The target is the cytotoxic translational repressor of a toxin-antitoxin stability system from Pseudomonadota, and the binder is a nanobody, numbered sequentially along its chain. Every structure and outcome here comes from a prediction model, and none has been measured.

Target sequence: MTWTVILTGRAYKQLKKLPTTIQDLADAAIHDLEAAGPKPMGWDVRKTGDDEYRLRLTYRYRMRYRVVGGQLQIEVFYLGHRKDAYR

Starting nanobody: QVQLQESGGGLVQPGGSLRLSCAASGFIINLRSVGWFRQAPGKEREFVAASNLFRDTTNYADSVKGRFTISTDNAKNTVYLQMNSLNSGDTAVYYCAAGGLGSRDPSAPSSYYYWGQGTQVTVSS

A model of the two together, with the target as the first chain:
């Protein structure tokens, strides 16, 4: 069973601006979300609302996403610094 | 579910052209490096072409440069390989592949996570 992971336009632009090492971590996290769904083992994940989650890439960087459409689909809507993750 | 499905293979005369298609489902191709490999009987898969839209890079094997063109249609989530000036050395099963965002070696099969089933291209005199 695999999950479809999509990024919002905002999250895609955010990803392009991140340091290469953080982009690589985000890639690994996206791959694991595809394989395991919204709570992949090996990542620090917290549920932050109805069908919303926050994954720690590093101390400073976060990925936020939601389960969408009631199906095996995850939408990443934030990739960036922890201080801006909830603004 | 993640899938890659190739189509467009067939029998063609030397000097002819074919366009291969690779429809992707379960992921978005503009987040990936995507590529084409080929395998003749009894040989290892060899690199043909790769594209990474996120990093804006394209690579070709020397044997196909100037004759083959990789492209993508993001609206259809599809990768293409336009093959021109075909010769008998191009006869093989062609495989579509998709990997991650990273700066991995595009010519190495180990750089790719997902593989299609392949489509046969036969160039016969």
């Amino acid at each position: 069973m695999t999950w479809t992971v999509i990024l919002t336009g905002r999250a895609y632009k955010q990803l392009k601006k991140l340091p290469t090492t953080i982009q690589d971590l985000a890639d690994a996290a996206i791959h694991d979300l595809e394989a395991a769904g919204p709570k992949p083992m090996g990542w620090d994940v917290r549920k932050t609302g109805d069908d919303e989650y926050r994954l720690r890439l590093t101390y400073r960087y976060r990925m936020r996403y939601r389960v969408v459409g009631g199906q095996l689909q995850i939408e990443v809507f934030y990739l960036g610094h922890r201080k801006d993750a909830y603004r | 579910q993640v899938q890659l499905q190739e189509s467009g293979g067939g029998l063609v005369q030397p000097g002819g052209s074919l366009r291969l298609s690779c429809a992707a489902s379960g992921f978005i191709i503009n987040l990936r490096s995507v590529g084409w490999f080929r395998q003749a009987p009894g040989k290892e898969r060899e690199f043909v072409a790769a594209s990474n839209l996120f990093r804006d890079t394209t690579n070709y094997a020397d044997s196909v440069k100037g004759r083959f063109t990789i492209s993508t249609d993001n609206a259809k989530n599809t990768v293409y390989l336009q093959m021109n000036s075909l010769n008998s050395g191009d006869t093989a099963v062609y495989y579509c592949a998709a990997g991650g965002l990273g700066s991995r070696d595009p010519s190495a099969p180990s750089s790719y996570y997902y593989w299609g089933q392949g489509t046969q291209v036969t160039v016969s005199s």

The starting design sits against the target's helices and a neighbouring strand. In CDR1, Ile28 rests on target Ile6, Leu31 meets Tyr12, and Arg32 forms a salt bridge with Glu34. In CDR2, Phe54 lies against target Tyr12, Leu15, Lys16 and Gln23, while Arg55 hydrogen-bonds to Gln23 and pairs with Asp24. In CDR3, Leu101 leans on target Asp27 and makes a backbone hydrogen bond to it, Tyr113 lies against His31, and Tyr114 hydrogen-bonds to Glu34. Framework Gln1 adds a backbone hydrogen bond to target Thr2.

Each variant makes one swap in the reference, the best design up to that point.

## Variant 1: position 55

Swapping Arg55 to Pro in CDR2 is predicted to impair binding. The model cannot place this variant with confidence. Proline can replace neither arginine's hydrogen bond to target Gln23 nor its salt bridge with Asp24. It also restricts the backbone beside binder Phe54, so either chemistry or loop shape could be responsible.

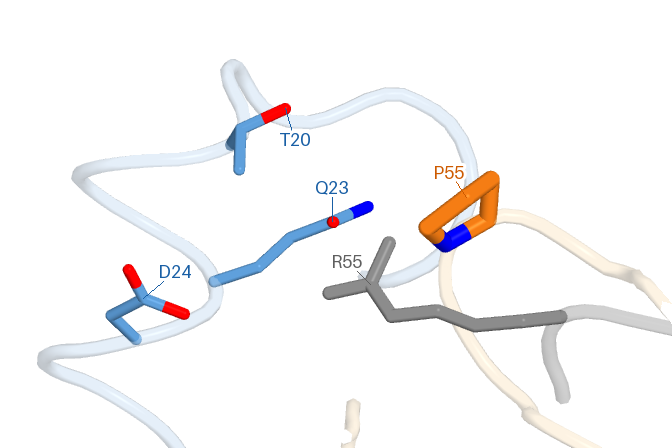
Arg55 to Pro near target Thr20, Gln23 and Asp24, with the old side chain gray, the new one orange and the target's residues blue. These views use one predicted model apiece and draw its polar contacts as dashes; the description keeps to bonds found in a majority of the models.

## Variant 2: position 28

With Ile28 to Thr in CDR1, the design ranks about level with the reference. The smaller, more polar threonine gives up the contact with target Ile6 and finds no lasting replacement. This hydrophobic touch on the strand seems to contribute little.

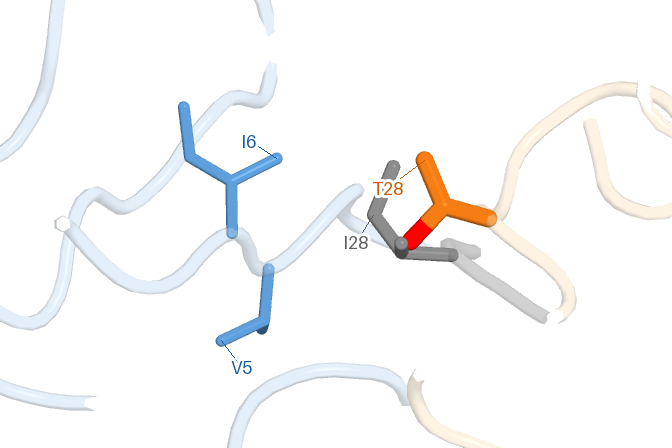
Ile28 to Thr beside target Val5 and Ile6.

## Variant 3: position 31

Leu31 to Val, also in CDR1, leaves predicted binding essentially unchanged. Valine is shorter but still reaches target Tyr12, suggesting that either aliphatic side chain suits the aromatic ring. Leucine stays.

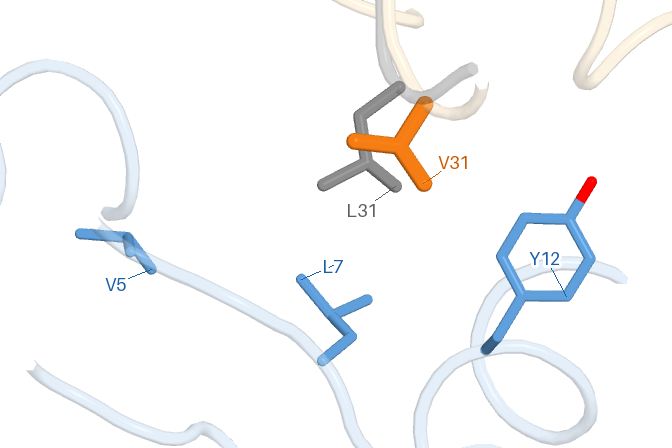
Leu31 to Val with target Val5, Leu7 and Tyr12.

## Variant 4: position 32

Changing Arg32 to Asn in CDR1 makes the nanobody less likely to bind, by the model. No reliable arrangement of the complex emerges. Arginine forms a salt bridge with target Glu34, and the short, neutral asparagine probably cannot engage that carboxylate as well.

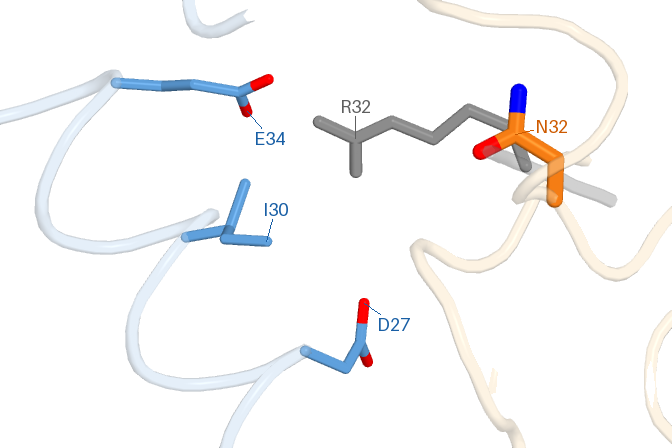
Arg32 to Asn near target Asp27, Ile30 and Glu34.

## Variant 5: position 110

Ser110 to Glu in CDR3 has no clear effect on the ranking. Neither residue keeps up a contact with the target, which probably explains why the added negative charge is tolerated. The swap is not kept.

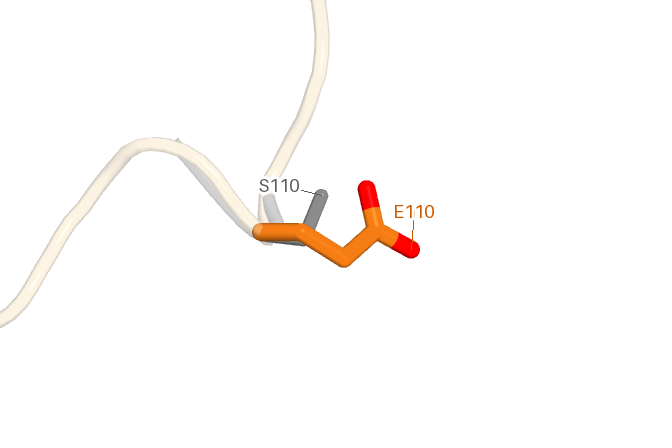
Ser110 to Glu, with no target residue close enough to be drawn.

## Variant 6: position 30

Replacing Asn30 with Ile in CDR1 is predicted to leave binding much as it is. Both side chains only graze target Tyr12. A more hydrophobic residue appears to gain nothing when it hardly meets the surface.

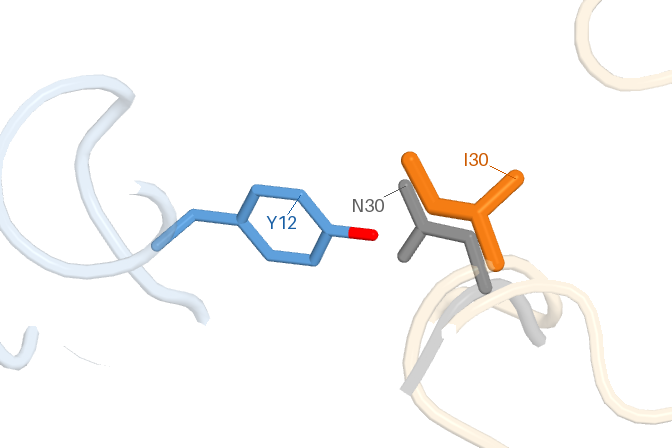
Asn30 to Ile beside target Tyr12.

## Variant 7: position 32

Arg32 to Lys is predicted to improve binding, and this variant becomes the reference. Lysine preserves the salt bridge with target Glu34, and binder Tyr114 now settles against target His31. The slimmer charged group may fit this spot more easily, though the contacts alone do not establish why.

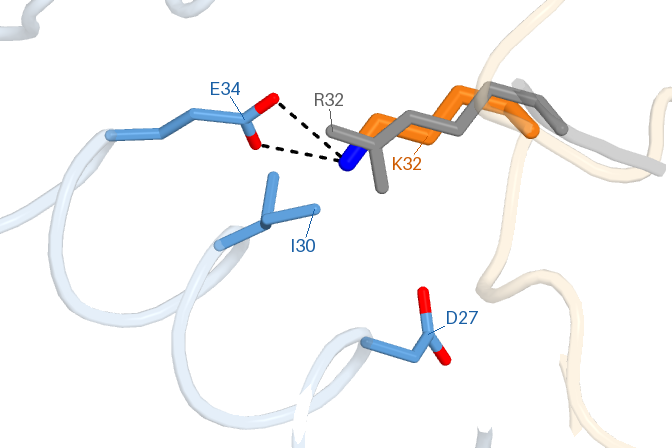
Arg32 to Lys near target Asp27, Ile30 and Glu34.

## Variant 8: position 101

With Leu101 to Phe in CDR3, the design ranks higher and takes over as the reference. Leucine engages only target Asp27. Phenylalanine retains that contact and its backbone hydrogen bond, while also reaching Leu15, Gln23, Ala26 and Ile30. The ring probably covers a largely hydrophobic patch that leucine leaves open.

Nearby, binder Gly102 and Ser103 gain backbone hydrogen bonds to target Asp27 and Asp24 respectively, and Arg55 re-establishes its salt bridge with Asp24. Binder Tyr114 slips off target His31, and Ile28 loses a contact with Thr4.

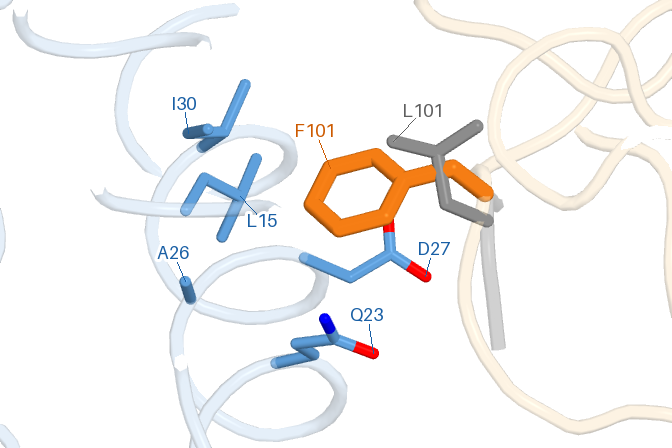
Leu101 to Phe among target Leu15, Gln23, Ala26, Asp27 and Ile30.

## Variant 9: position 113

Tyr113 to Gln in CDR3 is predicted to diminish binding sharply. The model no longer settles on a dependable complex. Tyrosine lays a broad, flat ring against target His31, which the flexible, polar glutamine cannot imitate. The ring may also support the shape of CDR3.

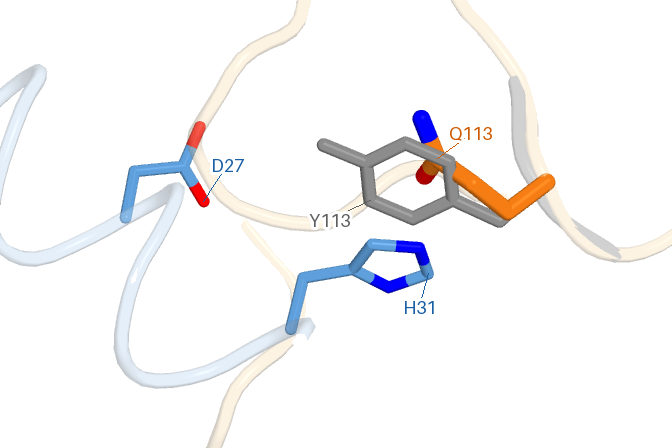
Tyr113 to Gln, laid onto the earlier design's pose, with target Asp27 and His31.

## Variant 10: position 102

The Gly102 to Pro swap in CDR3 ranks lower than the reference. Proline touches target Asp24 and Asp27, but it has no amide hydrogen, and glycine's backbone hydrogen bond to Asp27 disappears. Binder Arg55 and Ser103 also lose their bonds to Asp24, and Phe101 leaves target Ile30.

Renewed contacts from binder Gln1 to target Thr2 and from Tyr114 to His31 do not make up the difference. The missing hydrogen bond and a stiffer loop are plausible causes.

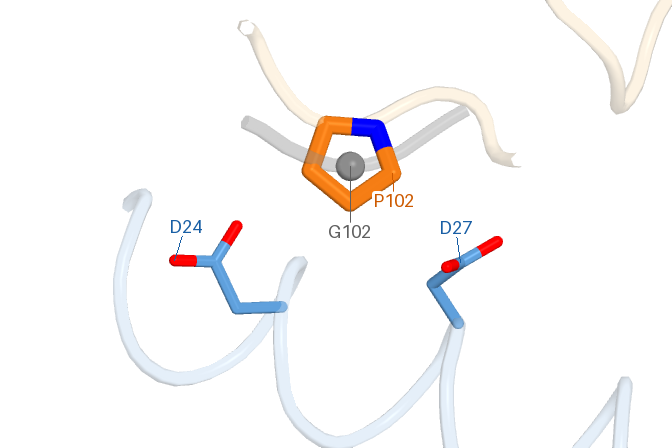
Gly102 to Pro against target Asp24 and Asp27.

## Variant 11: position 102

Gly102 to Ala makes the design more likely to bind, by the model, and it becomes the reference. Alanine's methyl group rests against target Asp24 and Asp27 while the backbone hydrogen bond to Asp27 survives. It thus seems to add contact without proline's cost.

Binder Arg104 gains a salt bridge with Asp24, and Ile28 returns to target Thr4. Meanwhile Phe101 loses Ile30, and Arg55 lets go of both Gln23 and Asp24, so those Arg55 bonds appear dispensable in this setting.

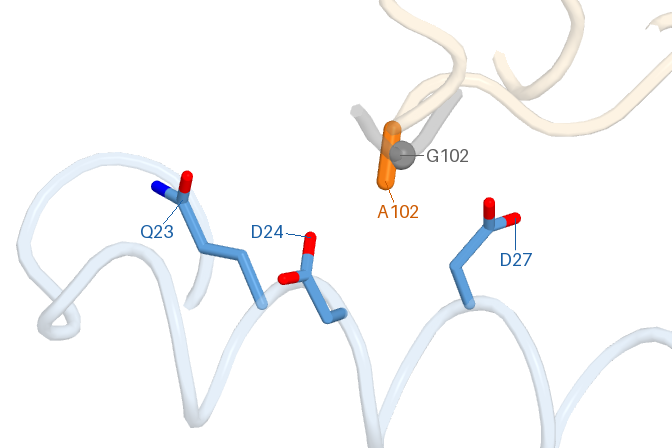
Gly102 to Ala with target Gln23, Asp24 and Asp27.

## Variant 12: position 107

The ranking holds steady with Ser107 to Thr in CDR3. Neither side chain consistently reaches the target, so the extra methyl group presumably has nothing there to act on. Serine is retained.

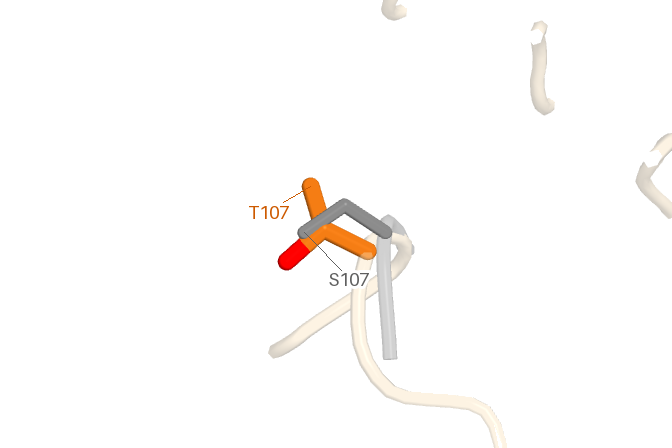
Ser107 to Thr, with no target residue near enough to be drawn.

## Variant 13: position 100

Gly100 to Arg in CDR3 ranks far lower. Glycine only brushes target Asp27, whereas arginine forms salt bridges with Asp27 and Glu34, lies against Ile30 and His31, and hydrogen-bonds to His31.

These contacts look attractive, but the nanobody shifts on the target. Binder Val2 loses target Thr2 and Ile28 leaves Thr4 and Ile6, while Phe27 moves onto those two strand residues and Asn30 bonds to the backbone of Val5. The likely reading is that the original arrangement has no room for so large a side chain, despite its complementary charge.

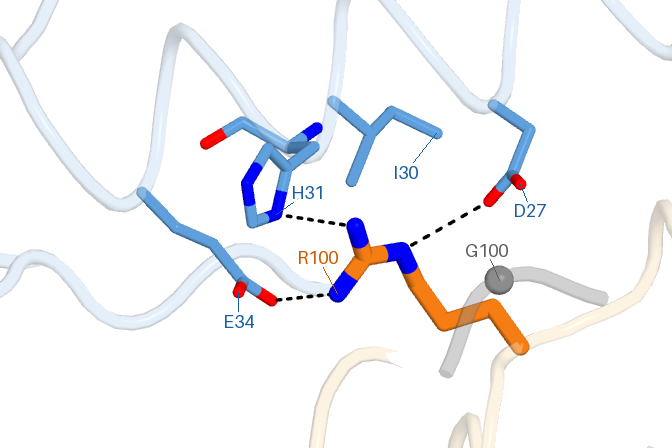
Gly100 to Arg among target Asp27, Ile30, His31 and Glu34.

## Variant 14: position 32

Lys32 to His neither boosts nor diminishes predicted binding appreciably, so lysine stays. The salt bridge with target Glu34 becomes a hydrogen bond, and binder Phe101 picks up contact with target Ala26. Taken with the arginine and asparagine results, this suggests that a well-placed donor to Glu34 matters more than a full positive charge.

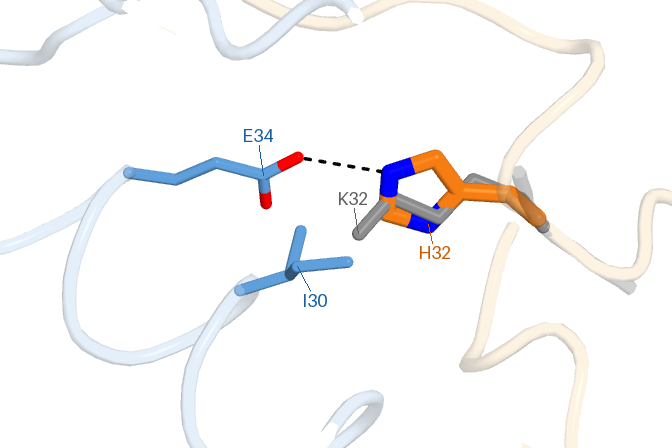
Lys32 to His near target Ile30 and Glu34.

## Variant 15: position 26

For Gly26 to Leu in CDR1, the design ranks alongside the reference. Glycine skims target Thr2, Trp3 and Thr4. Leucine makes firmer contact with Thr2, but binder Val2 loses its own side-chain contact there, so the swap appears to trade one for the other.

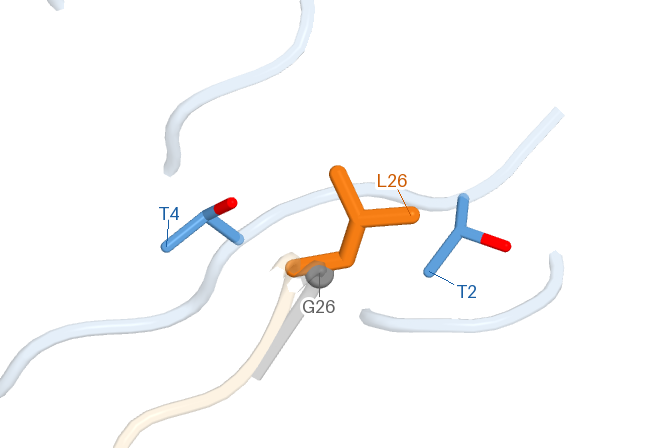
Gly26 to Leu beside target Thr2 and Thr4.

## Variant 16: position 102

Ala102 to Val is predicted to impair binding. Valine keeps the contacts with target Asp24 and Asp27 and the backbone hydrogen bond to Asp27, but binder Arg104 loses its salt bridge with Asp24. The branched side chain may crowd the loop against the helix, where a single methyl group fits.

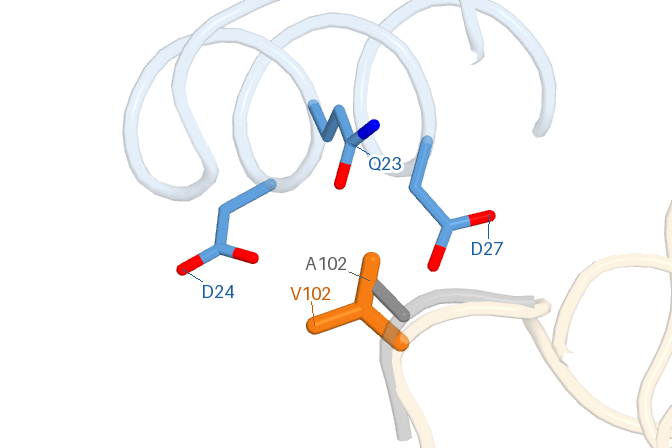
Ala102 to Val with target Gln23, Asp24 and Asp27.

## The final design and the target's preferences

The best design is variant 11, which carries Arg32 to Lys, Leu101 to Phe and Gly102 to Ala. It ranks far higher than the start, and the model is confident in its interface.

Final nanobody: QVQLQESGGGLVQPGGSLRLSCAASGFIINLKSVGWFRQAPGKEREFVAASNLFRDTTNYADSVKGRFTISTDNAKNTVYLQMNSLNSGDTAVYYCAAGGFASRDPSAPSSYYYWGQGTQVTVSS

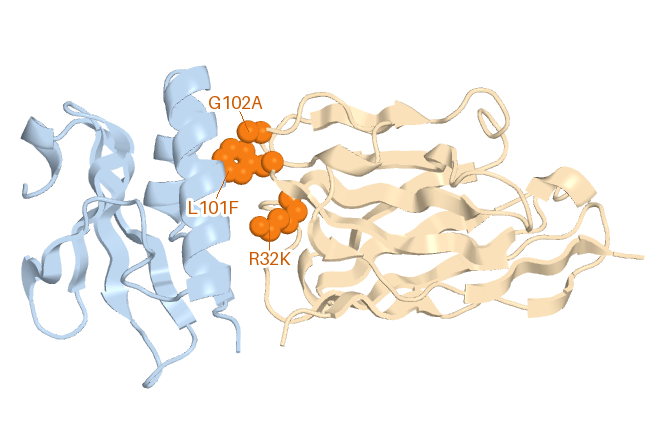
The whole final complex, with the target pale blue, the binder pale orange and the side chains that differ from the start as orange spheres.

The predictions favor a close fit along the target helix that runs through Gln23 to Glu34. Binder position 101 does better with an aromatic ring, reaching target Leu15, Gln23 and Asp27. Position 102 prefers alanine, which keeps the backbone hydrogen bond to Asp27 and is compatible with the bridge from binder Arg104 to Asp24. Position 32 favors lysine or histidine facing target Glu34, and Tyr113 is worth preserving against His31.

Binder Phe54, against target Tyr12, Leu15, Lys16 and Gln23, and Tyr114, bonded to His31 and Glu34, also form part of the modelled interface, although neither is varied. The swaps at binder positions 26, 28, 30, 31, 107 and 110 make little predicted difference.

The model disfavors proline at 55 or 102, valine at 102, asparagine at 32, glutamine at 113 and arginine in place of Gly100. This acidic face appears to reward positive side chains only where they fit without displacing the nanobody.